Antibody Fv variants against an integration host factor-like protein

The starting design is an antibody Fv that sits across two helices of its target and the loop between them. The target is an integration host factor-like helix-two turn-helix domain-containing protein from the Terrabacteria group. All structures and outcomes here are computed predictions, with no experimental test behind them.

Target sequence: MTLPQLTDEQRKAALEKAAAARHERAELREKIKRGETTLEDVLNSDDPIASRMKVSALIESLPGYGKAKASKIMDELGISSTRRVKGLGARQREQLIEVLSK

Starting design: VH: EVQLVESGGGLVQPGRSLRLSCTASGFTLSSYWMSWVRQAPGKGLEWVAEIQRVFRIEHTEYAESVKGRFTISRDDSKSIVYLQMNSLRTEDTALYYCTRRAFLRLGGGGGGSLAMDVWGKGTTVTVSS VL: DIQMTQSPSSVSASVGDRVTITCRASQSVVDDLNWYQQKPGKAPKLLIYAADNLHSGVPSRFSGSGSGTDFTLTISSLQPEDFASYFCQQYYGLTSTFGGGTKVEME

A model of the two together, with the target as the first chain:
């Protein structure tokens, strides 16, 4: 199967969409760091940007949470390193909220 | 040597109670999740209950078939896990295993899994009139 | 509860055979699935965790695959010590349910 050749306008639109998605994820992480939204709200959201984030990246966006803490939390909850928010089970979601709510 | 030894099984009438104990040795009990799994004669494995700890938060979960009747607990200072079984029914007849759920790291770094890596030999509970 | 359906319930096989056992979840469990072996009169033993990770000390003839709802345990060349029952278990949901088991017995 041969992929159709993209026009210059189609290629430009795809690049702009990818850049917009990256910006929205960075903005969400900053909102969490500033306390403008809660991790619980993000974990329970149907938002396409939040639900597609890696769980590790979401944890690491919290003040005081680096790679080591995020990895330990994910180990203890039985969450794989590639797991995205949309793929969290009910148990994992509840336990993650409890641990991170201090 | 890591070991789990169950005790407290026996023959009881329906409606009575039993308390199972699981004595752990060779590891720090408070660092692991602990479960009870039962197996009726000639049948498969049935997960019964689990006591979970992530940092300092404890949580218990139960199979629907035993919820409200069974209580899992533990005494970390004695390295014992308990299963209090109230209002026993004939369908509770089984070999009851104590098992440890380990945090197993995945290849490629980061994140873990939860699997039952250590099992006791089990203690038999028979509920019969 | 997430229900786990194993098939077949039993299989007759000979030493050297390739044996395939399947496990299907009533909803996606992503890769949160374990496999256990149980020989008669013995406690279960962990074989595979997180769908395809071989536990320490388990022979390489065992392998796991799948994600989501459909999972497979494969024994590439059956050995005499592999005649046993095999169980899958999910740890995705609130409860950690087992499949009904598959008995692998000598033909």
């Amino acid at each position: 199967m041969t992929l159709p050749q993209l026009t210059d306008e189609q290629r430009k639109a795809a690049l702009e969409k990818a850049a917009a998605a990256r910006h929205e994820r960075a903005e969400l992480r900053e909102k969490i760091k500033r306390g403008e939204t809660t991790l619980e709200d993000v974990l329970n959201s149907d938002d396409p940007i939040a639900s597609r984030m890696k769980v590790s990246a979401l944890i690491e966006s919290l003040p005081g949470y680096g790679k080591a803490k995020a990895s330990k939390i994910m180990d203890e909850l039985g969450i794989s390193s590639t797991r995205r928010v949309k793929g969290l089970g009910a148990r994992q979601r509840e336990q993650l909220i409890e641990v991170l709510s201090k | 040597e890591v070991q789990l030894v169950e005790s407290g099984g026996g023959l009881v009438q329906p409606g009575r109670s039993l308390r199972l104990s699981c004595t752990a040795s060779g590891f720090t009990l408070s660092s692991y999740w602990m479960s009870w799994v039962r197996q009726a004669p000639g049948k498969g494995l049935e997960w019964v209950a689990e006591i979970q700890r992530v940092f300092r938060i404890e949580h218990t979960e139960y199979a629907e078939s035993v919820k409200g009747r069974f209580t899992i607990s533990r005494d970390d200072s004695k390295s014992i896990v308990y299963l209090q079984m109230n209002s026993l029914r004939t369908e509770d007849t089984a070999l009851y295993y104590c098992t440890r759920r380990a945090f197993l790291r995945l290849g490629g770094g980061g994140g873990g899994s939860l699997a039952m890596d250590v099992w006791g030999k089990g203690t038999t509970v028979t509920v019969s009139s | 509860d997430i229900q786990m359906t194993q098939s077949p319930s039993s299989v007759s096989a000979s030493v050297g055979d390739r044996v395939t056992i399947t496990c299907r979840a009533s909803q996606s469990v992503v890769d949160d699935l374990n496999w256990y072996q149980q020989k008669p009169g013995k406690a279960p033993k962990l074989l595979i965790y997180a769908a395809d990770n071989l536990h320490s000390g388990v022979p390489s003839r065992f392998s796991g695959s799948g994600s989501g709802t459909d999972f497979t345990l494969t024994i590439s060349s059956l050995q005499p010590e592999d005649f046993a029952s095999y169980f899958c278990q999910q740890y995705y949901g609130l409860t950690s349910t087992f499949g009904g088991g598959t008995k692998v017995e000598m033909e």

Numbering is sequential along each chain. Heavy CDR-H1 and CDR-H2 rest on the helices, while CDR-H3 follows the target from D75 to S80. Light CDR-L1 forms salt bridges with target R83, and CDR-L3 lies along target G87 to R91. Each step mutates the running best, initially this design, and is compared with it.

Step 1 is heavy Q52L/L114S. Heavy Q52 hydrogen-bonds to target Q95, and heavy L114 packs against target L77 and G78. Given these mutations, predicted binding drops sharply. No reliable bound arrangement emerges. Losing either the polar contact or the hydrophobic packing could be responsible.

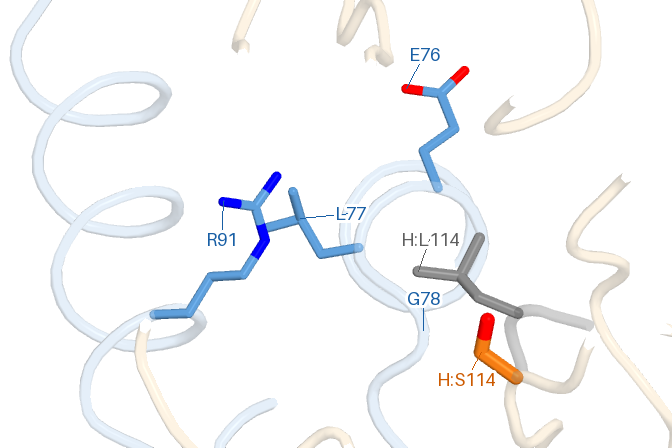
Heavy L114S near target E76, L77, G78 and R91, with the old side chain gray, the new one orange and target residues blue. Here and below, any dashes link polar atoms that lie close in one sampled model; the text follows the consensus of the predictions, so the two can differ.

Step 2 combines heavy I57N with light Y91R. The isoleucine rests on target E98, and the tyrosine makes a backbone hydrogen bond with target R91. Predicted affinity after the pair is greatly reduced, and the Fv cannot be placed with confidence. The new arginine may repel target R91, though its effect is not isolated.

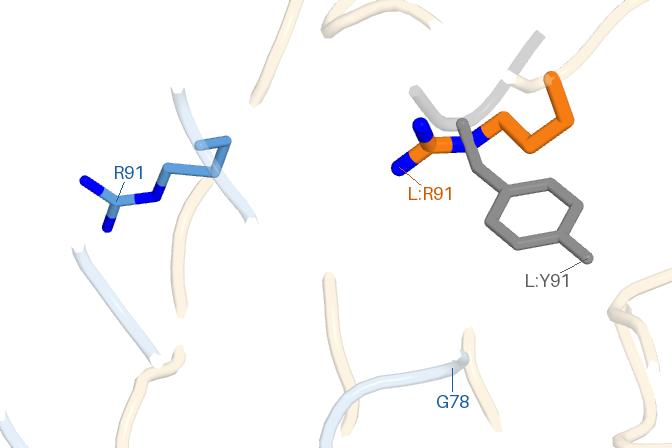
Light Y91R beside target G78 and R91.

Step 3, light Y91A, trims that same tyrosine beside target R91 to a methyl side chain. This pushes predicted binding far downward, leaving no dependable pose. Alanine can still make backbone bonds, so the ring probably matters for filling space or supporting the loop.

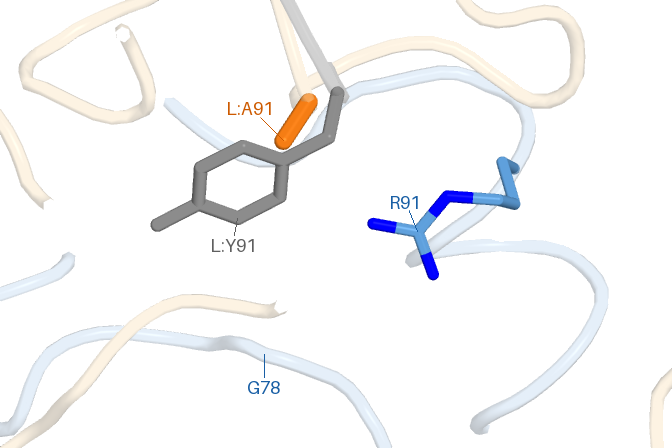
Light Y91A laid onto the earlier pose, with target G78 and R91.

Step 4 is heavy F103R, replacing a ring that lies against target D75 and E76. Should it be made, recognition of the target is expected to improve. The arginine keeps the packing against target E76 and adds a salt bridge to it, suggesting that a positive charge suits this acidic patch. This variant becomes the running best.

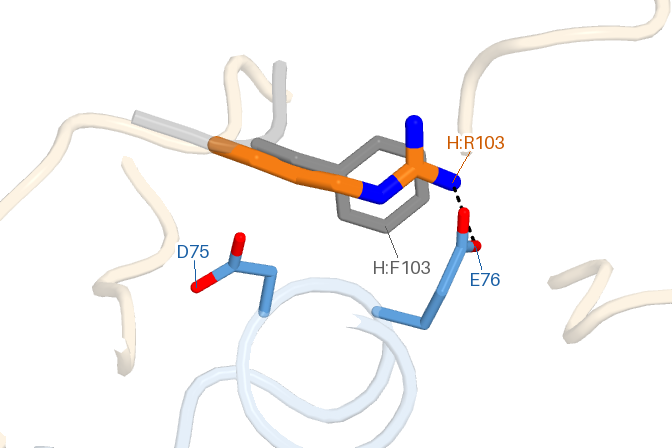
Heavy F103R beside target D75 and E76.

Step 5, light Y91T, puts a small branched residue at the position whose backbone bonds to target R91. For this binder, the mutation is predicted to hinder binding severely. The bound geometry is uncertain; threonine, like alanine, may be too small to stand in for the ring.

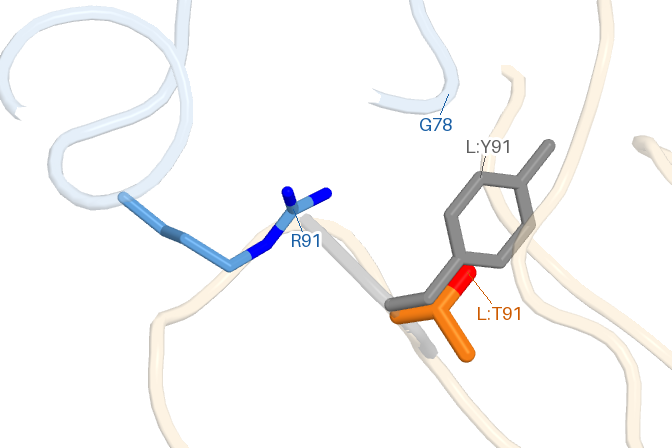
Light Y91T laid onto the earlier pose, with target G78 and R91.

Step 6 pairs heavy G111A with light Y92E. In the running best, the glycine only grazes the target around D75 and S80, while the tyrosine covers target G87, L88 and G89 and hydrogen-bonds to their backbone. With both mutations, modelled binding falls steeply, and no trustworthy complex results. A strained heavy loop or lost ring packing could each account for this.

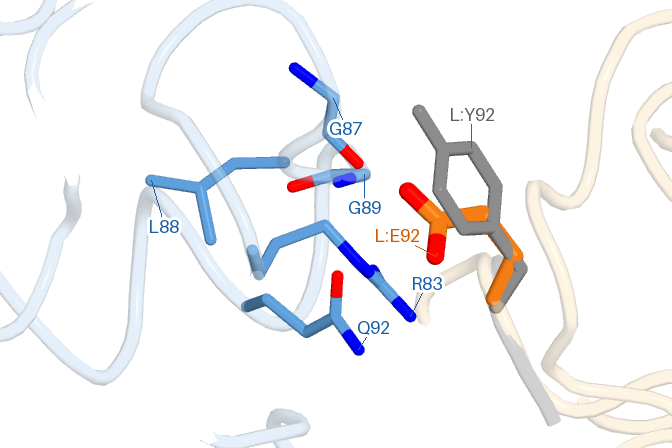
Light Y92E laid onto the earlier pose, with target R83, G87, L88, G89 and Q92.

Step 7 is light D32N. The aspartate forms a salt bridge with target R83 and a hydrogen bond with target Q92. Computed affinity afterward is much reduced, with no clear placement on the target. Asparagine is similar in size but neutral, which points to the charge as the important feature.

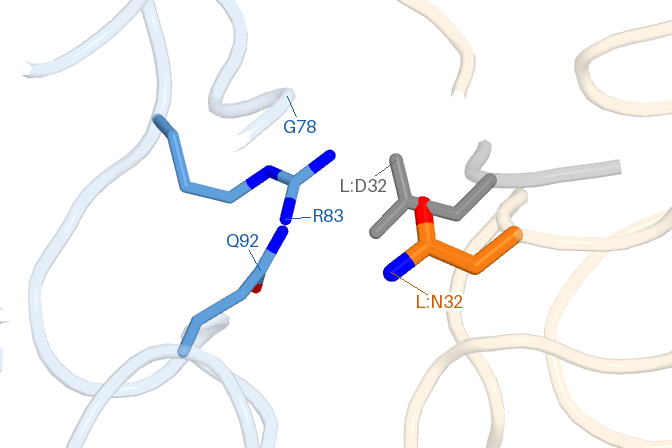
Light D32N near target G78, R83 and Q92.

Step 8, light G93A, adds a methyl group to a residue that just brushes target R91. It drives predicted binding strongly downward. There are no reliable new contacts to explain why, but CDR-L3 may need a backbone shape that favors glycine.

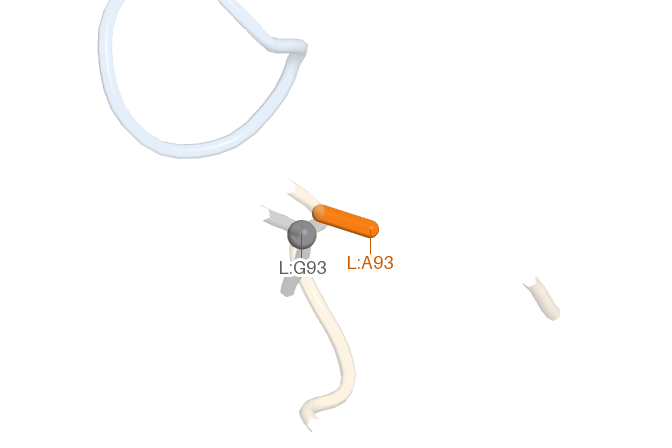
Light G93A, with no target residue close enough to draw.

Step 9 combines heavy F55L with light Y92H. The phenylalanine contacts target K72, I73, E76 and V99, and the tyrosine packs and hydrogen-bonds along target G87 to G89. With both made, recognition is predicted to improve greatly. The leucine packs against target K72 and V99 and makes a backbone hydrogen bond with target E76. The histidine rests on target L88 and G89, bonding to the latter's backbone. Smaller side chains may seat more comfortably, but neither mutation can be credited alone. Both join heavy F103R in the running best.

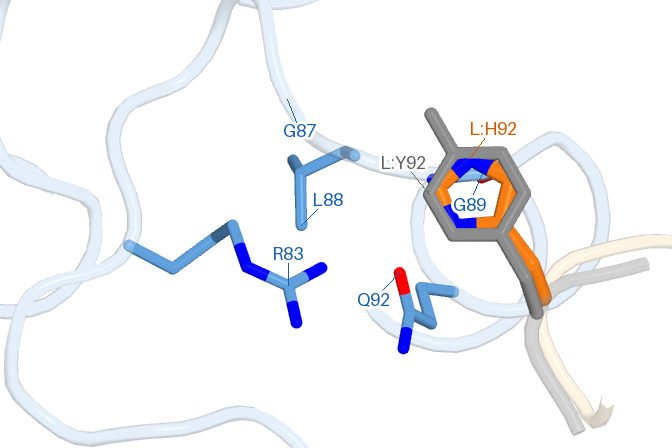
Light Y92H near target R83, G87, L88, G89 and Q92.

Step 10 is heavy Q52E with light H92R, changing the hydrogen-bond partners of target Q95 and G89, respectively. The pair badly hinders modelled binding and yields no convincing pose. Either new charge may be poorly accommodated, as may the length of arginine.

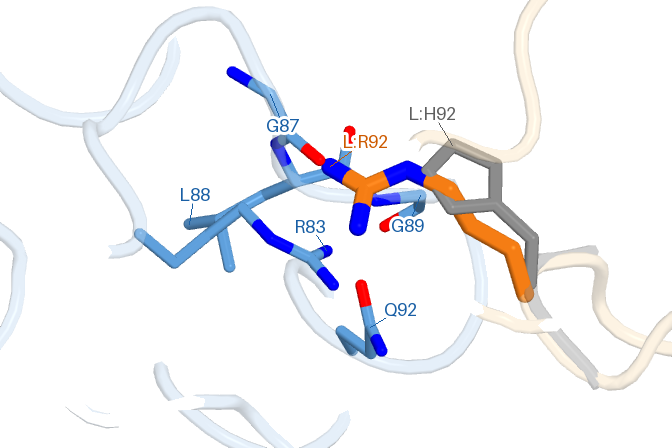
Light H92R laid onto the earlier pose, with target R83, G87, L88, G89 and Q92.

Step 11 makes heavy Q52L alone, replacing the amide that bonds to target Q95. Given this mutation, predicted binding drops. The leucine scarcely reaches target Q95. Heavy L55 gains contact with target I73 but loses its backbone bond, light H92 leaves target L88, and heavy E61 approaches the like-charged target E94. The glutamine's hydrogen bond probably helps align the wider interface.

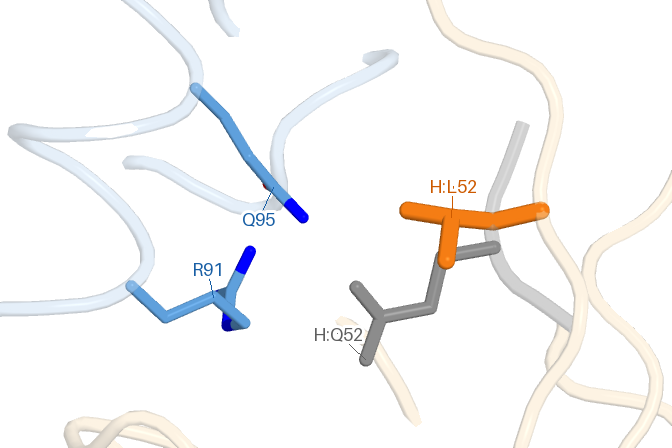
Heavy Q52L beside target R91 and Q95.

Step 12 is light L94M, at a leucine lying against target A90 and R91. Predicted affinity after the swap is essentially unchanged. Methionine keeps both contacts and reaches target E94, while heavy L55 loses touch with target V99. The gain and loss may cancel, and the running best keeps leucine.

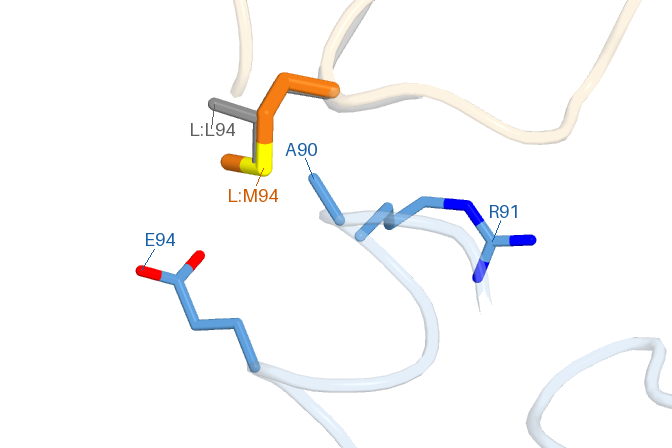
Light L94M beside target A90, R91 and E94.

Step 13, heavy G109L, enlarges a CDR-H3 residue in only faint contact with target S81. This sends computed binding far downward, and the complex is left poorly defined. So slight a contact does not explain the loss; the loop may need glycine's flexibility or lack room for leucine.

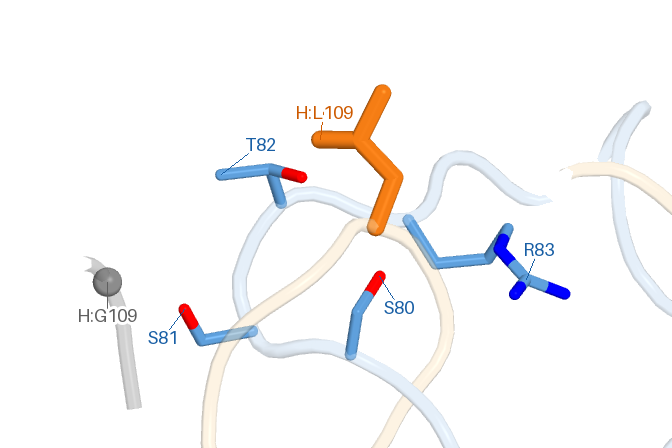
Heavy G109L laid onto the earlier pose, with target S80, S81, T82 and R83.

Step 14 is light Y91L, again at the backbone contact with target R91. Should leucine go in, recognition is expected to deteriorate. It makes no steady target contact, and heavy G112 loses its backbone bonds to target D75 and I79. Heavy W33 shifts from target R91 to L77, heavy E50 pairs with target R91, and heavy L55 picks up target I73. The tyrosine therefore seems to help position the neighboring heavy loops.

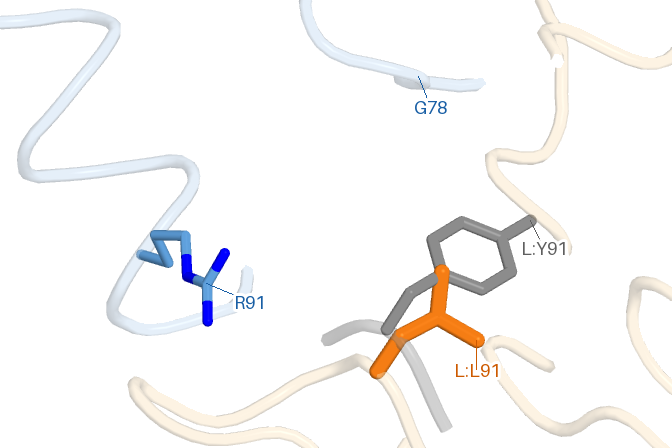
Light Y91L beside target G78 and R91.

Step 15 is light V30Y/Y91E. The valine sits against target R83 and G87, and the tyrosine bonds through its backbone to target R91. For this binder, the pair strongly hinders predicted binding. Yet those contacts persist, and light Y30 adds a hydrogen bond to the backbone of target K86. Heavy W33 gains packing against target Q95, while heavy E61 nears target E94, a possible repulsion. Loss of the light Y91 ring would fit the earlier steps, but the two mutations are not separated.

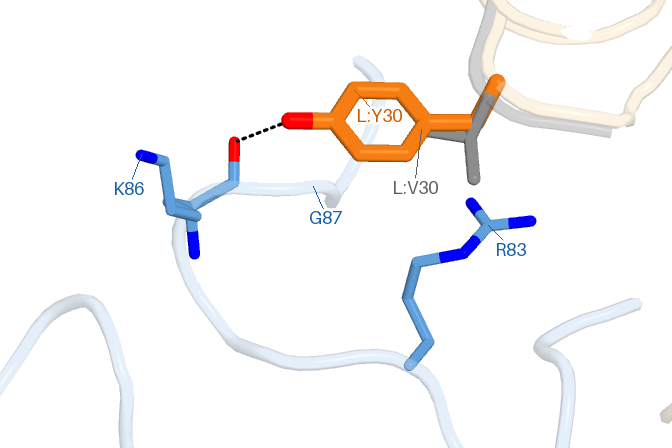
Light V30Y near target R83, K86 and G87.

Step 16, light G93K, puts a long, positive side chain on the glycine that skims target R91. With lysine there, modelled binding drops heavily and no pose is well supported. Repulsion is possible, but neutral alanine also fares badly, so a need for glycine is the simpler inference.

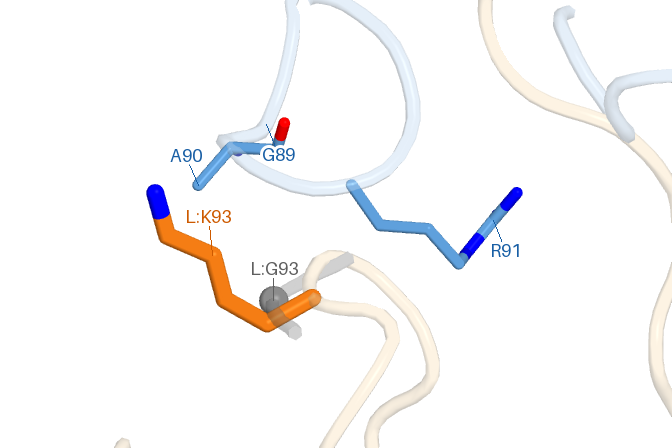
Light G93K laid onto the earlier pose, with target G89, A90 and R91.

Step 17 is light L94Y, replacing the leucine on target A90 and R91. Computed affinity afterward is about the same. Tyrosine retains that packing, extends to target E94, and hydrogen-bonds to it and to the backbone of target A90. Light G93 gains a backbone bond to target R91 and heavy L55 touches target I73, but light H92 loses target L88. The new bonds may merely repay the cost of displacing water, and the mutation is not carried forward.

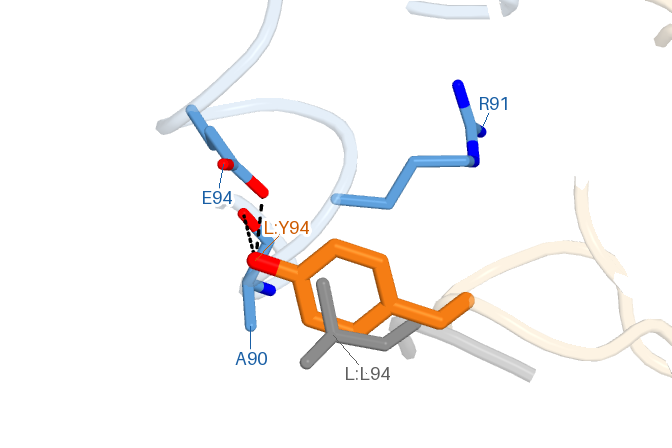
Light L94Y beside target A90, R91 and E94.

The best design overall comes from step 9 and carries heavy F55L/F103R and light Y92H. It is predicted to bind far better than the start, with moderate confidence in the modelled interface.

Final design: VH: EVQLVESGGGLVQPGRSLRLSCTASGFTLSSYWMSWVRQAPGKGLEWVAEIQRVLRIEHTEYAESVKGRFTISRDDSKSIVYLQMNSLRTEDTALYYCTRRARLRLGGGGGGSLAMDVWGKGTTVTVSS VL: DIQMTQSPSSVSASVGDRVTITCRASQSVVDDLNWYQQKPGKAPKLLIYAADNLHSGVPSRFSGSGSGTDFTLTISSLQPEDFASYFCQQYHGLTSTFGGGTKVEME

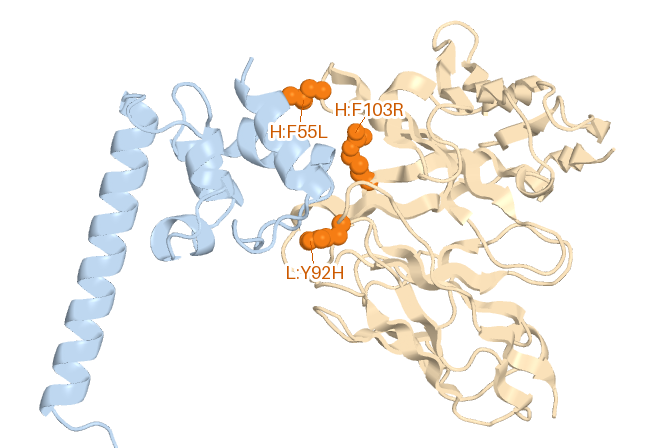
The whole final complex, with the target pale blue, the binder pale orange and side chains that differ from the start as orange spheres.

On the heavy chain, the predictions favor arginine at 103 beside acidic target E76, although the final model shows packing there without the salt bridge. They also favor glutamine at 52, bonded to target Q95. Heavy W33, V54, L55, I57 and L114 provide hydrophobic packing, and the backbone of heavy G112 holds target D75 and I79.

On the light chain, they favor a negative charge at 32 facing target R83, and tyrosine at 91. Histidine at 92 fits against target L88 and G89, though its benefit is seen only together with heavy L55. Light 94 accepts leucine, methionine or tyrosine about equally. The changes to avoid, by these predictions, are neutralizing light D32, replacing light Y91 with a nonaromatic residue, making heavy 52 hydrophobic, and adding side chains at light G93 or bulk at heavy G109, however little those glycines touch the target.